Researcher: A binder for this site has to fit against greasy side chains while also accommodating the charged ones around them. The target is a DUF6881 domain-containing protein from Pseudoduganella, possibly just one domain of it, and the binder is a nanobody.

Target sequence: MIYVDVLWLHTDDALPVRIVSELDAQRYEVRKLEFFRTRGVGFAESDFAFGSTELDPAPVPELPQINADTRRHGAEISAQEFEALWRQYASA

Starting nanobody: QVQLVESGGGLVQVGGSLRLSCVVSGSFSGPNGIGWYRQAPGKRREMVADIKSDGTANYAGSVKGRFTISRDNAKKTSYLQMNNVKPEDTGVYYCRLEAWPSYWGQGTQVTVSS

Co-folded model of the target and the binder:
Amino acid sequence: MIYVDVLWLHTDDALPVRIVSELDAQRYEVRKLEFFRTRGVGFAESDFAFGSTELDPAPVPELPQINADTRRHGAEISAQEFEALWRQYASA
Amino acid sequence: QVQLVESGGGLVQVGGSLRLSCVVSGSFSGPNGIGWYRQAPGKRREMVADIKSDGTANYAGSVKGRFTISRDNAKKTSYLQMNNVKPEDTGVYYCRLEAWPSYWGQGTQVTVSS
């Protein structure tokens, strides 16, 4: 499993400002948290989704490609860090 | 802001041909791949073909030898040539700009009839 945490700098309240993802070996999303400026946190997994958050049917690009846009600041995180965030936010 | 608009969908007979187009507009940075995906009712959206900015194309096994993806970088357009279509090719076809988060078009319906 691969875990990524991406900050997204923009002014659109309809878009998330942070996306934290658990990816399989082919970089398809397995679980996802989306953090919004005004409407809280959305989350999704294969059997359940909350808010407007859905798993992307396409693979997530490699971090260098994501970070090529200066408005996106992504890093790989540990499974432990992801599970802590998941436990905190996905238990509506 | 990025927009993708698919066109060229419709009704086609088994064994026939159809050509789909995807026009990408708006501002985005960097060279991007363009992908075509399809979704049949009750199924997940699946990759059909993609084409990188350098022209390298990849195909799903179910369409190899029948479909051809191409792009015109000057027109910011991708084409999906569908030949020898089969009933299993029926679905909504979506264009994707290979970026993060993904940018998707609204889709165009392809229906293969006998």

Numbering runs sequentially along each chain, with no antibody scheme. Where does the nanobody sit?

Modeller: Every structure and outcome here is a computer prediction, not a measurement. The nanobody's CDR3 loop lies against the target's strand residues Val6, Trp8, Ile19 and Arg72, while its framework meets the target loop at Pro57 and Ala58.

Researcher: The first trial is Glu98Gln, in CDR3. The glutamate makes a backbone hydrogen bond with target Gln65. What happens without its charge?

Modeller: The design ranks about the same, so the swap is not kept. Gln98 has no lasting contact with the target, which suggests that bond contributes little.

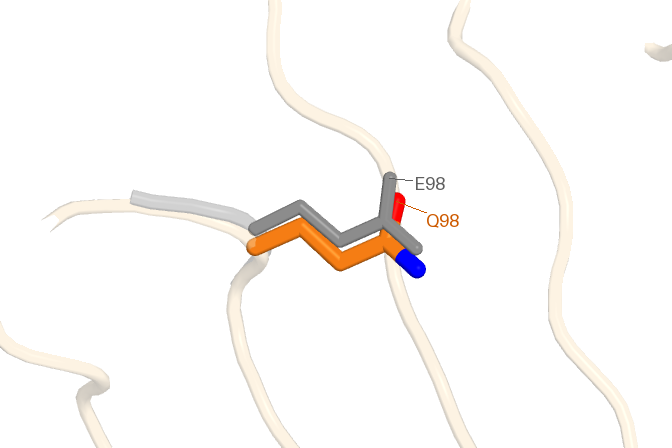
Glu98Gln, with no target residue near enough to draw; close-ups show old side chains in gray, new ones in orange and target residues in blue. The close-ups each come from a single predicted structure, whose polar contacts are dashed; the text goes by what most predictions agree on, which may be fewer bonds.

Researcher: Ser102, also in CDR3, hydrogen-bonds to target Asp56. What about Ser102Lys?

Modeller: It is expected to hurt, and Ser102 stays. No reliable binding arrangement emerges. Lysine could in principle pair with the aspartate, but it may be too long for the space.

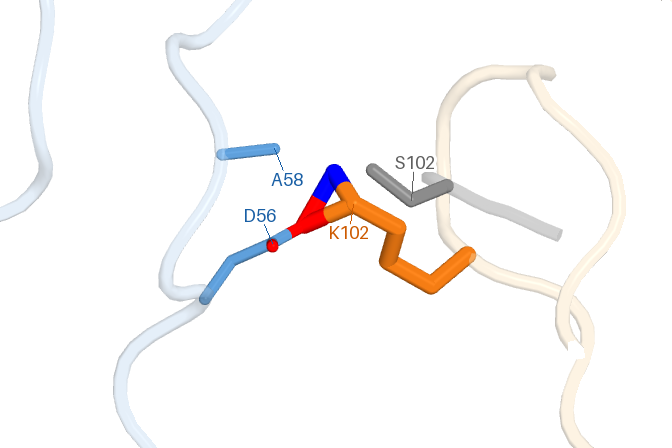
Ser102Lys beside target Asp56 and Ala58.

Researcher: And Ser102Ala, which removes the hydroxyl that bonds to Asp56?

Modeller: That ranks far higher and becomes the working design. Ala102 only grazes target Trp8 and Asp56, but the nanobody shifts. Its Tyr37 moves from target Ala58 to Pro57, its Arg44 bonds to the backbone of target Ser46, and its Arg96 trades target Ala58 and Pro59 for a salt bridge with Asp56. A small, nonpolar side chain probably lets the loop settle differently.

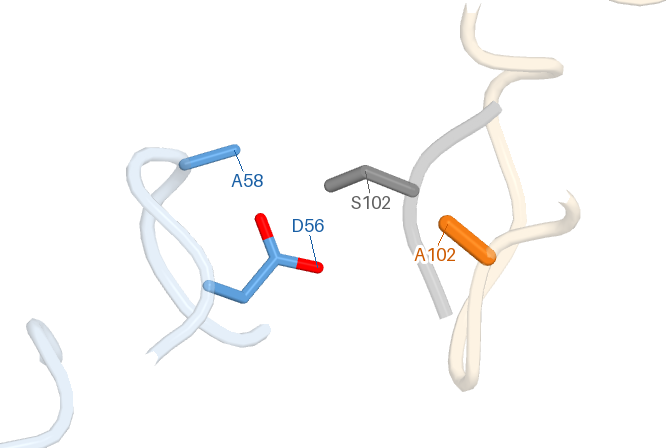
Ser102Ala beside target Asp56 and Ala58.

Researcher: Next, Arg96Lys, Trp100Asn, Ala102Val and Tyr103Trp come together in CDR3. Arg96 has that salt bridge, and Ala102 its light contacts. Trp100 rests against target Val6, Val60, Pro61 and Ile66, and Tyr103 against target Trp8 and Leu15.

Modeller: The set is predicted to weaken binding greatly and is dropped. The complex cannot be placed with confidence. Losing the large ring at 100 is a plausible cause, but no single swap can be blamed.

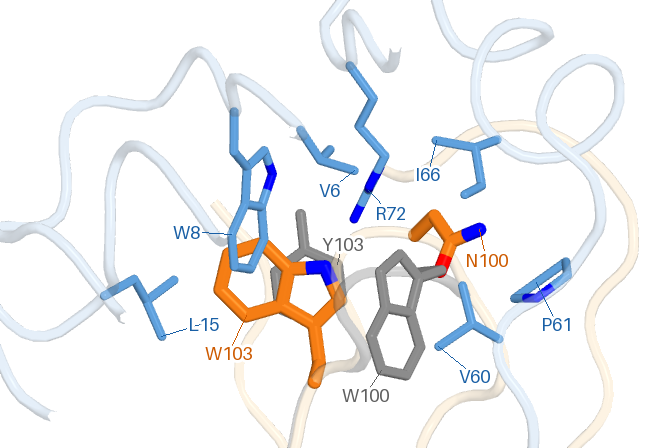
Trp100Asn and Tyr103Trp laid onto the earlier pose, near target Val6, Trp8, Leu15, Val60 and Ile66.

Researcher: What about Trp100Phe alone? Besides filling that greasy pocket, the tryptophan makes a backbone hydrogen bond with target Arg72.

Modeller: It ranks lower, so Trp100 remains. Phe100 keeps the backbone bond and reaches target Val4 and Ile19, but leaves Pro61, and binder Arg44 lets go of target Ser46. A purely hydrocarbon ring may suit the pocket less well than one carrying a polar group.

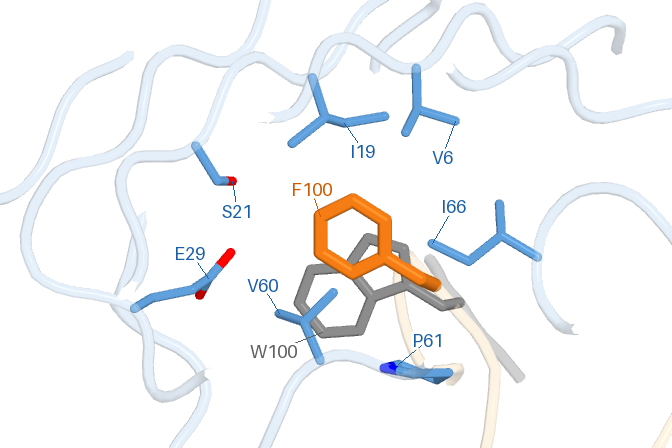
Trp100Phe among target Val6, Ile19, Glu29, Val60, Pro61 and Ile66.

Researcher: Its neighbour Pro101 nestles against target Trp8, Ile19 and Arg72, with a backbone hydrogen bond to Arg72. How does Pro101Trp fare?

Modeller: It is expected to hurt badly and is set aside. There is no dependable pose to inspect. Proline restricts the backbone, so replacing it may loosen the tip of CDR3.

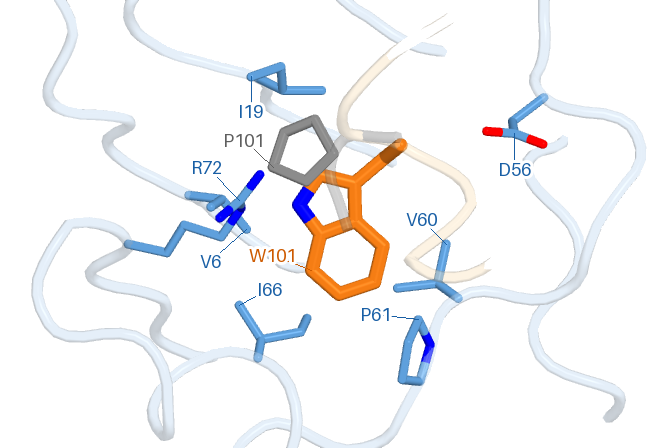
Pro101Trp laid onto the earlier pose, near target Val6, Ile19, Asp56 and Arg72.

Researcher: Now Ser29Pro in CDR1, Ala57Thr in CDR2, and Ala99Val and Trp100Arg in CDR3. Ser29 brushes target Arg71, Ala57 has no steady partner, Ala99 brushes target Arg72, and Trp100 occupies the pocket.

Modeller: This combination ranks far lower and is not carried forward. The nanobody shifts, with Pro29 and Thr57 off the target and Val99 still just brushing Arg72. Arg100 lies against target Trp8 and Ile19 and forms a salt bridge with Glu29, but comes close to the positive Lys32. Repulsion and lost pocket contacts may contribute, though the swaps cannot be separated.

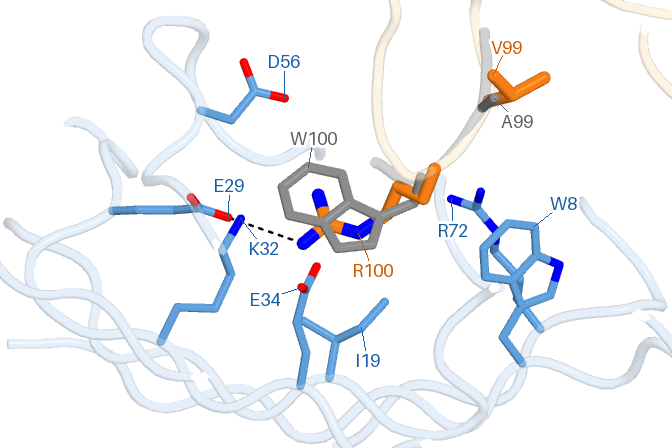
Trp100Arg and Ala99Val, with the old binder laid onto the new pose, near target Trp8, Glu29, Lys32 and Arg72.

Researcher: What does Pro101Gln do to the proline's place against target Trp8, Ile19 and Arg72?

Modeller: Binding is predicted to weaken sharply, and the proline stays. Again no convincing complex forms. Glutamine is slimmer than tryptophan, so the trouble probably goes beyond bulk to the loss of proline's ring.

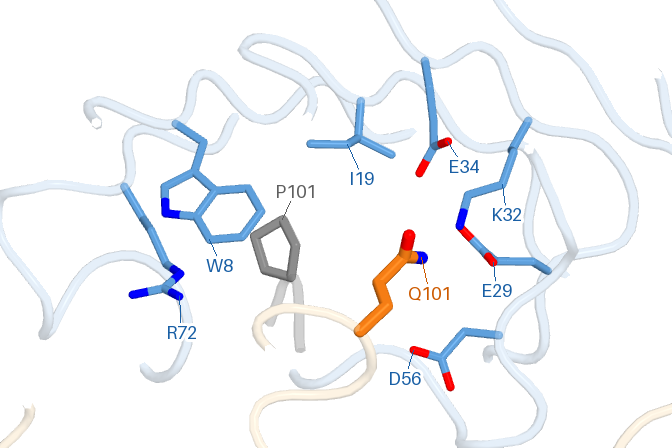
Pro101Gln laid onto the earlier pose, near target Trp8, Ile19, Glu29 and Arg72.

Researcher: The next trial combines Arg96Asn, Trp100Val, Pro101Phe and Ala102Phe. That changes the partner of target Asp56, both residues at the loop tip, and the alanine grazing target Trp8 and Asp56.

Modeller: The result ranks much lower and is discarded. The nanobody docks differently, and Asn96 has no stable contact. Val100 moves to target Trp8 and Leu15, Phe101 to Pro61 and Arg72, and Phe102 lies against Asp56. These greasy contacts apparently cannot replace the salt bridge and the original fit.

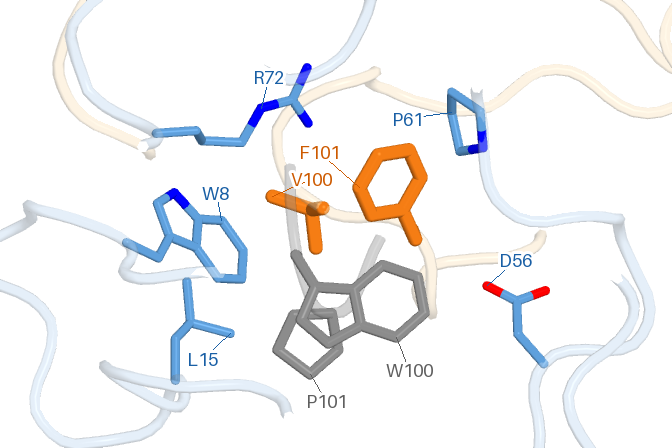
Trp100Val and Pro101Phe, with the old binder laid onto the new pose, near target Trp8, Leu15, Pro61 and Arg72.

Researcher: And Ala102Leu by itself, where alanine makes only glancing contact with target Trp8 and Asp56?

Modeller: It is expected to hurt severely, so alanine is retained. The predicted placement becomes unreliable. Since both leucine and lysine fare poorly here, room is probably limited, whatever the charge.

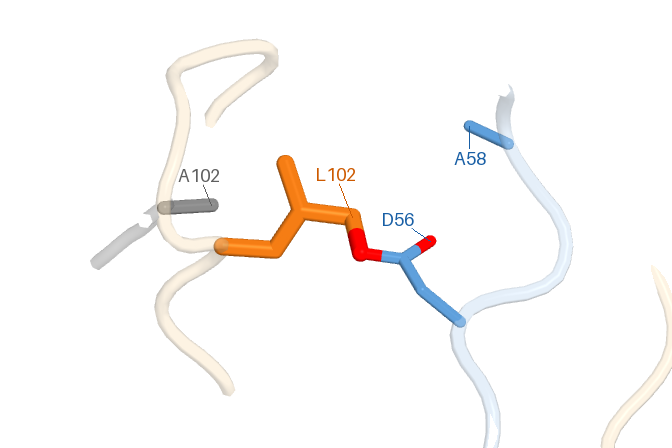
Ala102Leu beside target Asp56 and Ala58.

Researcher: In CDR1, Phe28 just reaches target Arg71. What comes of Phe28Asn?

Modeller: It ranks far lower, leaving the working design unchanged. Asn28 holds no steady contact. Elsewhere, binder Arg45 loses its salt bridge with target Glu54, and Pro101 its backbone bond with target Arg72. The old residue's faint contact does not explain so large an effect; a nonpolar side chain may support CDR1's shape.

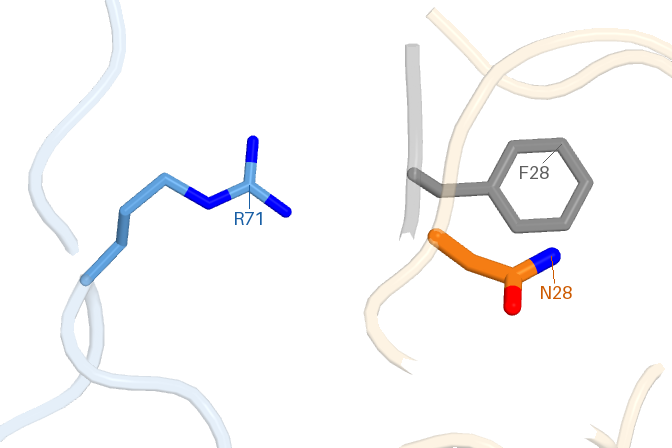
Phe28Asn near target Arg71.

Researcher: Take Ser29Lys, Ala99Tyr, Pro101His and Tyr103Val together. Ser29 and Ala99 skim target Arg71 and Arg72 respectively, Pro101 sits against target Trp8, Ile19 and Arg72, and Tyr103 against target Trp8 and Leu15.

Modeller: They are predicted to weaken binding substantially, and none is kept. No trustworthy pose results. Replacing Pro101 could be enough, judging from the single swaps there, but the others may add to it.

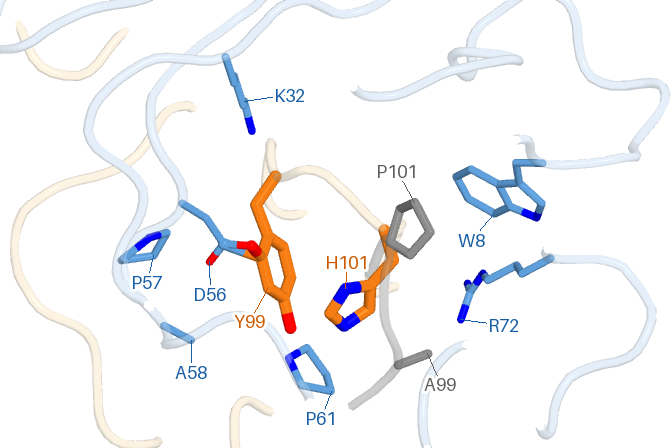
Pro101His and Ala99Tyr near target Trp8, Lys32, Asp56, Pro61 and Arg72.

Researcher: What about Tyr103Asp, which puts an acid where the ring meets target Trp8 and Leu15?

Modeller: The design ranks lower, so tyrosine stays. Asp103 still touches Trp8 and gains a salt bridge with target Arg72, but loses Leu15. The ion pair probably does not repay the lost aromatic surface and the cost of stripping water from a charge.

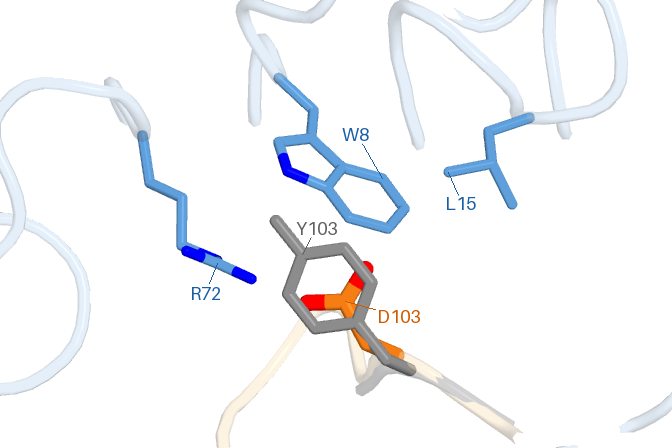
Tyr103Asp near target Trp8, Leu15 and Arg72.

Researcher: Then Trp100Tyr, replacing the ring held by target Val6, Val60, Pro61 and Ile66?

Modeller: This is predicted to strengthen binding, and it becomes the working design. Tyr100 keeps Val6, Val60, Ile66 and the backbone bond to Arg72, adds Ile19, and hydrogen-bonds to target Ser21 and Glu29. Phenylalanine lacks only the hydroxyl and ranks below tryptophan, so that group is the likely advantage. Binder Arg44 also gains a salt bridge with target Asp47, while binder Arg45 loses its own with Glu54.

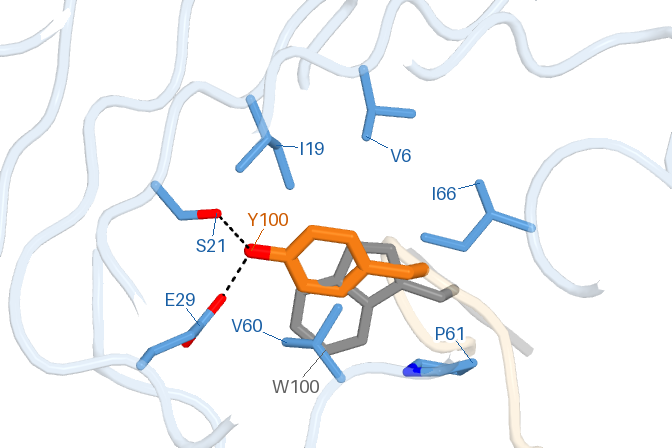
Trp100Tyr among target Val6, Ile19, Ser21, Glu29, Val60 and Ile66.

Researcher: Beside that tyrosine, Pro101 contacts target Trp8 and Ile19 and keeps its backbone bond with Arg72. What about Pro101Thr?

Modeller: The swap is expected to hurt considerably and is not adopted. The binding mode becomes uncertain. Threonine is close to proline in size, which again points to the rigid ring as what matters.

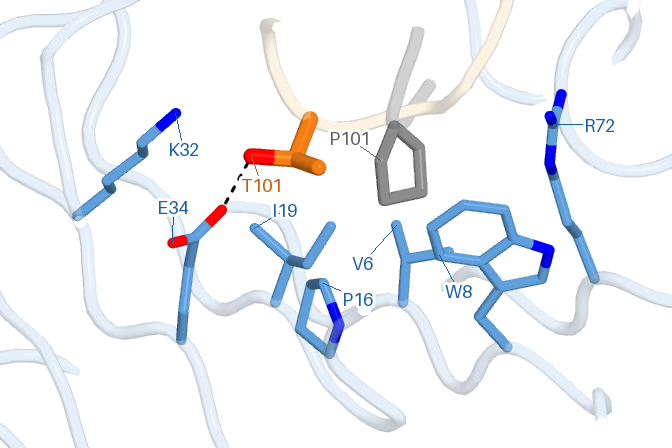
Pro101Thr near target Val6, Trp8, Ile19 and Arg72.

Researcher: Now Phe28Val, Ser29Asn and Pro31Val in CDR1, with Ala99Val in CDR3. Phe28 and Ala99 lightly touch target Arg71 and Arg72 respectively, while Ser29 and Pro31 have no steady partners.

Modeller: Together they are expected to help, and all are kept. Val28 rests against target Asp69, and Asn29 against Ala68 and Asp69, making a backbone hydrogen bond with the latter. Binder Gly30 gains a backbone bond with target Gln65. Val99 leans on target Arg72, Val31 stays clear, and Tyr100 loses target Ser21 and Ile19. Closer engagement of CDR1 probably explains the gain, though no one swap can take the credit.

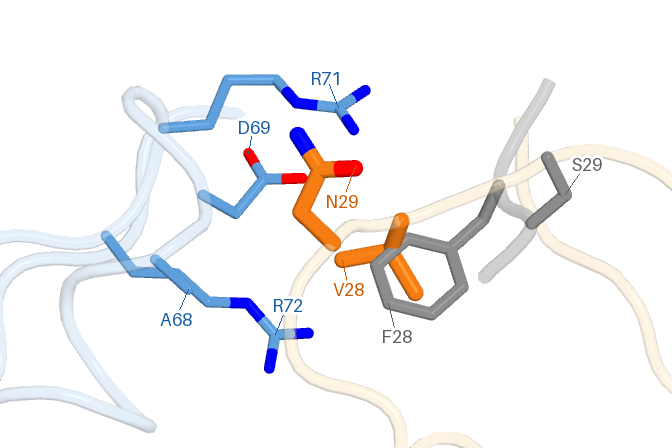
Ser29Asn and Phe28Val, with the old binder laid onto the new pose, near target Ala68, Asp69, Arg71 and Arg72.

Researcher: Which design ranks highest overall?

Modeller: That last one, carrying Phe28Val, Ser29Asn, Pro31Val, Ala99Val, Trp100Tyr and Ser102Ala. It ranks far above the start, with a confidently predicted interface.

Final nanobody: QVQLVESGGGLVQVGGSLRLSCVVSGSVNGVNGIGWYRQAPGKRREMVADIKSDGTANYAGSVKGRFTISRDNAKKTSYLQMNNVKPEDTGVYYCRLEVYPAYWGQGTQVTVSS

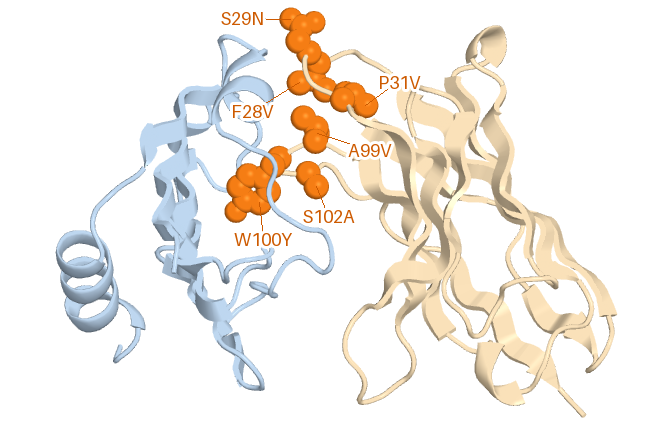
The final complex, with the target pale blue, the binder pale orange and side chains that differ from the start as orange spheres.

Researcher: So what does this target want from a binder?

Modeller: The predictions favor an interface centred on CDR3. Position 100 suits an aromatic ring with a polar tip, best of all tyrosine, filling the target's Val6, Val60 and Ile66 pocket while bonding to Glu29. Proline is favored at 101, tiny alanine at 102, and tyrosine at 103 against target Trp8 and Leu15.

Around that core, the favored design pairs binder Arg96 with target Asp56 and sets framework Tyr37 and Trp104 against target Pro57. Its CDR1 has a nonpolar residue at 28 and makes backbone bonds with target Gln65, Asp69 and Arg71.

The predictions argue against replacing Pro101, enlarging 102, putting asparagine at 28, or giving up aromatic contact at 100 or 103 for a salt bridge.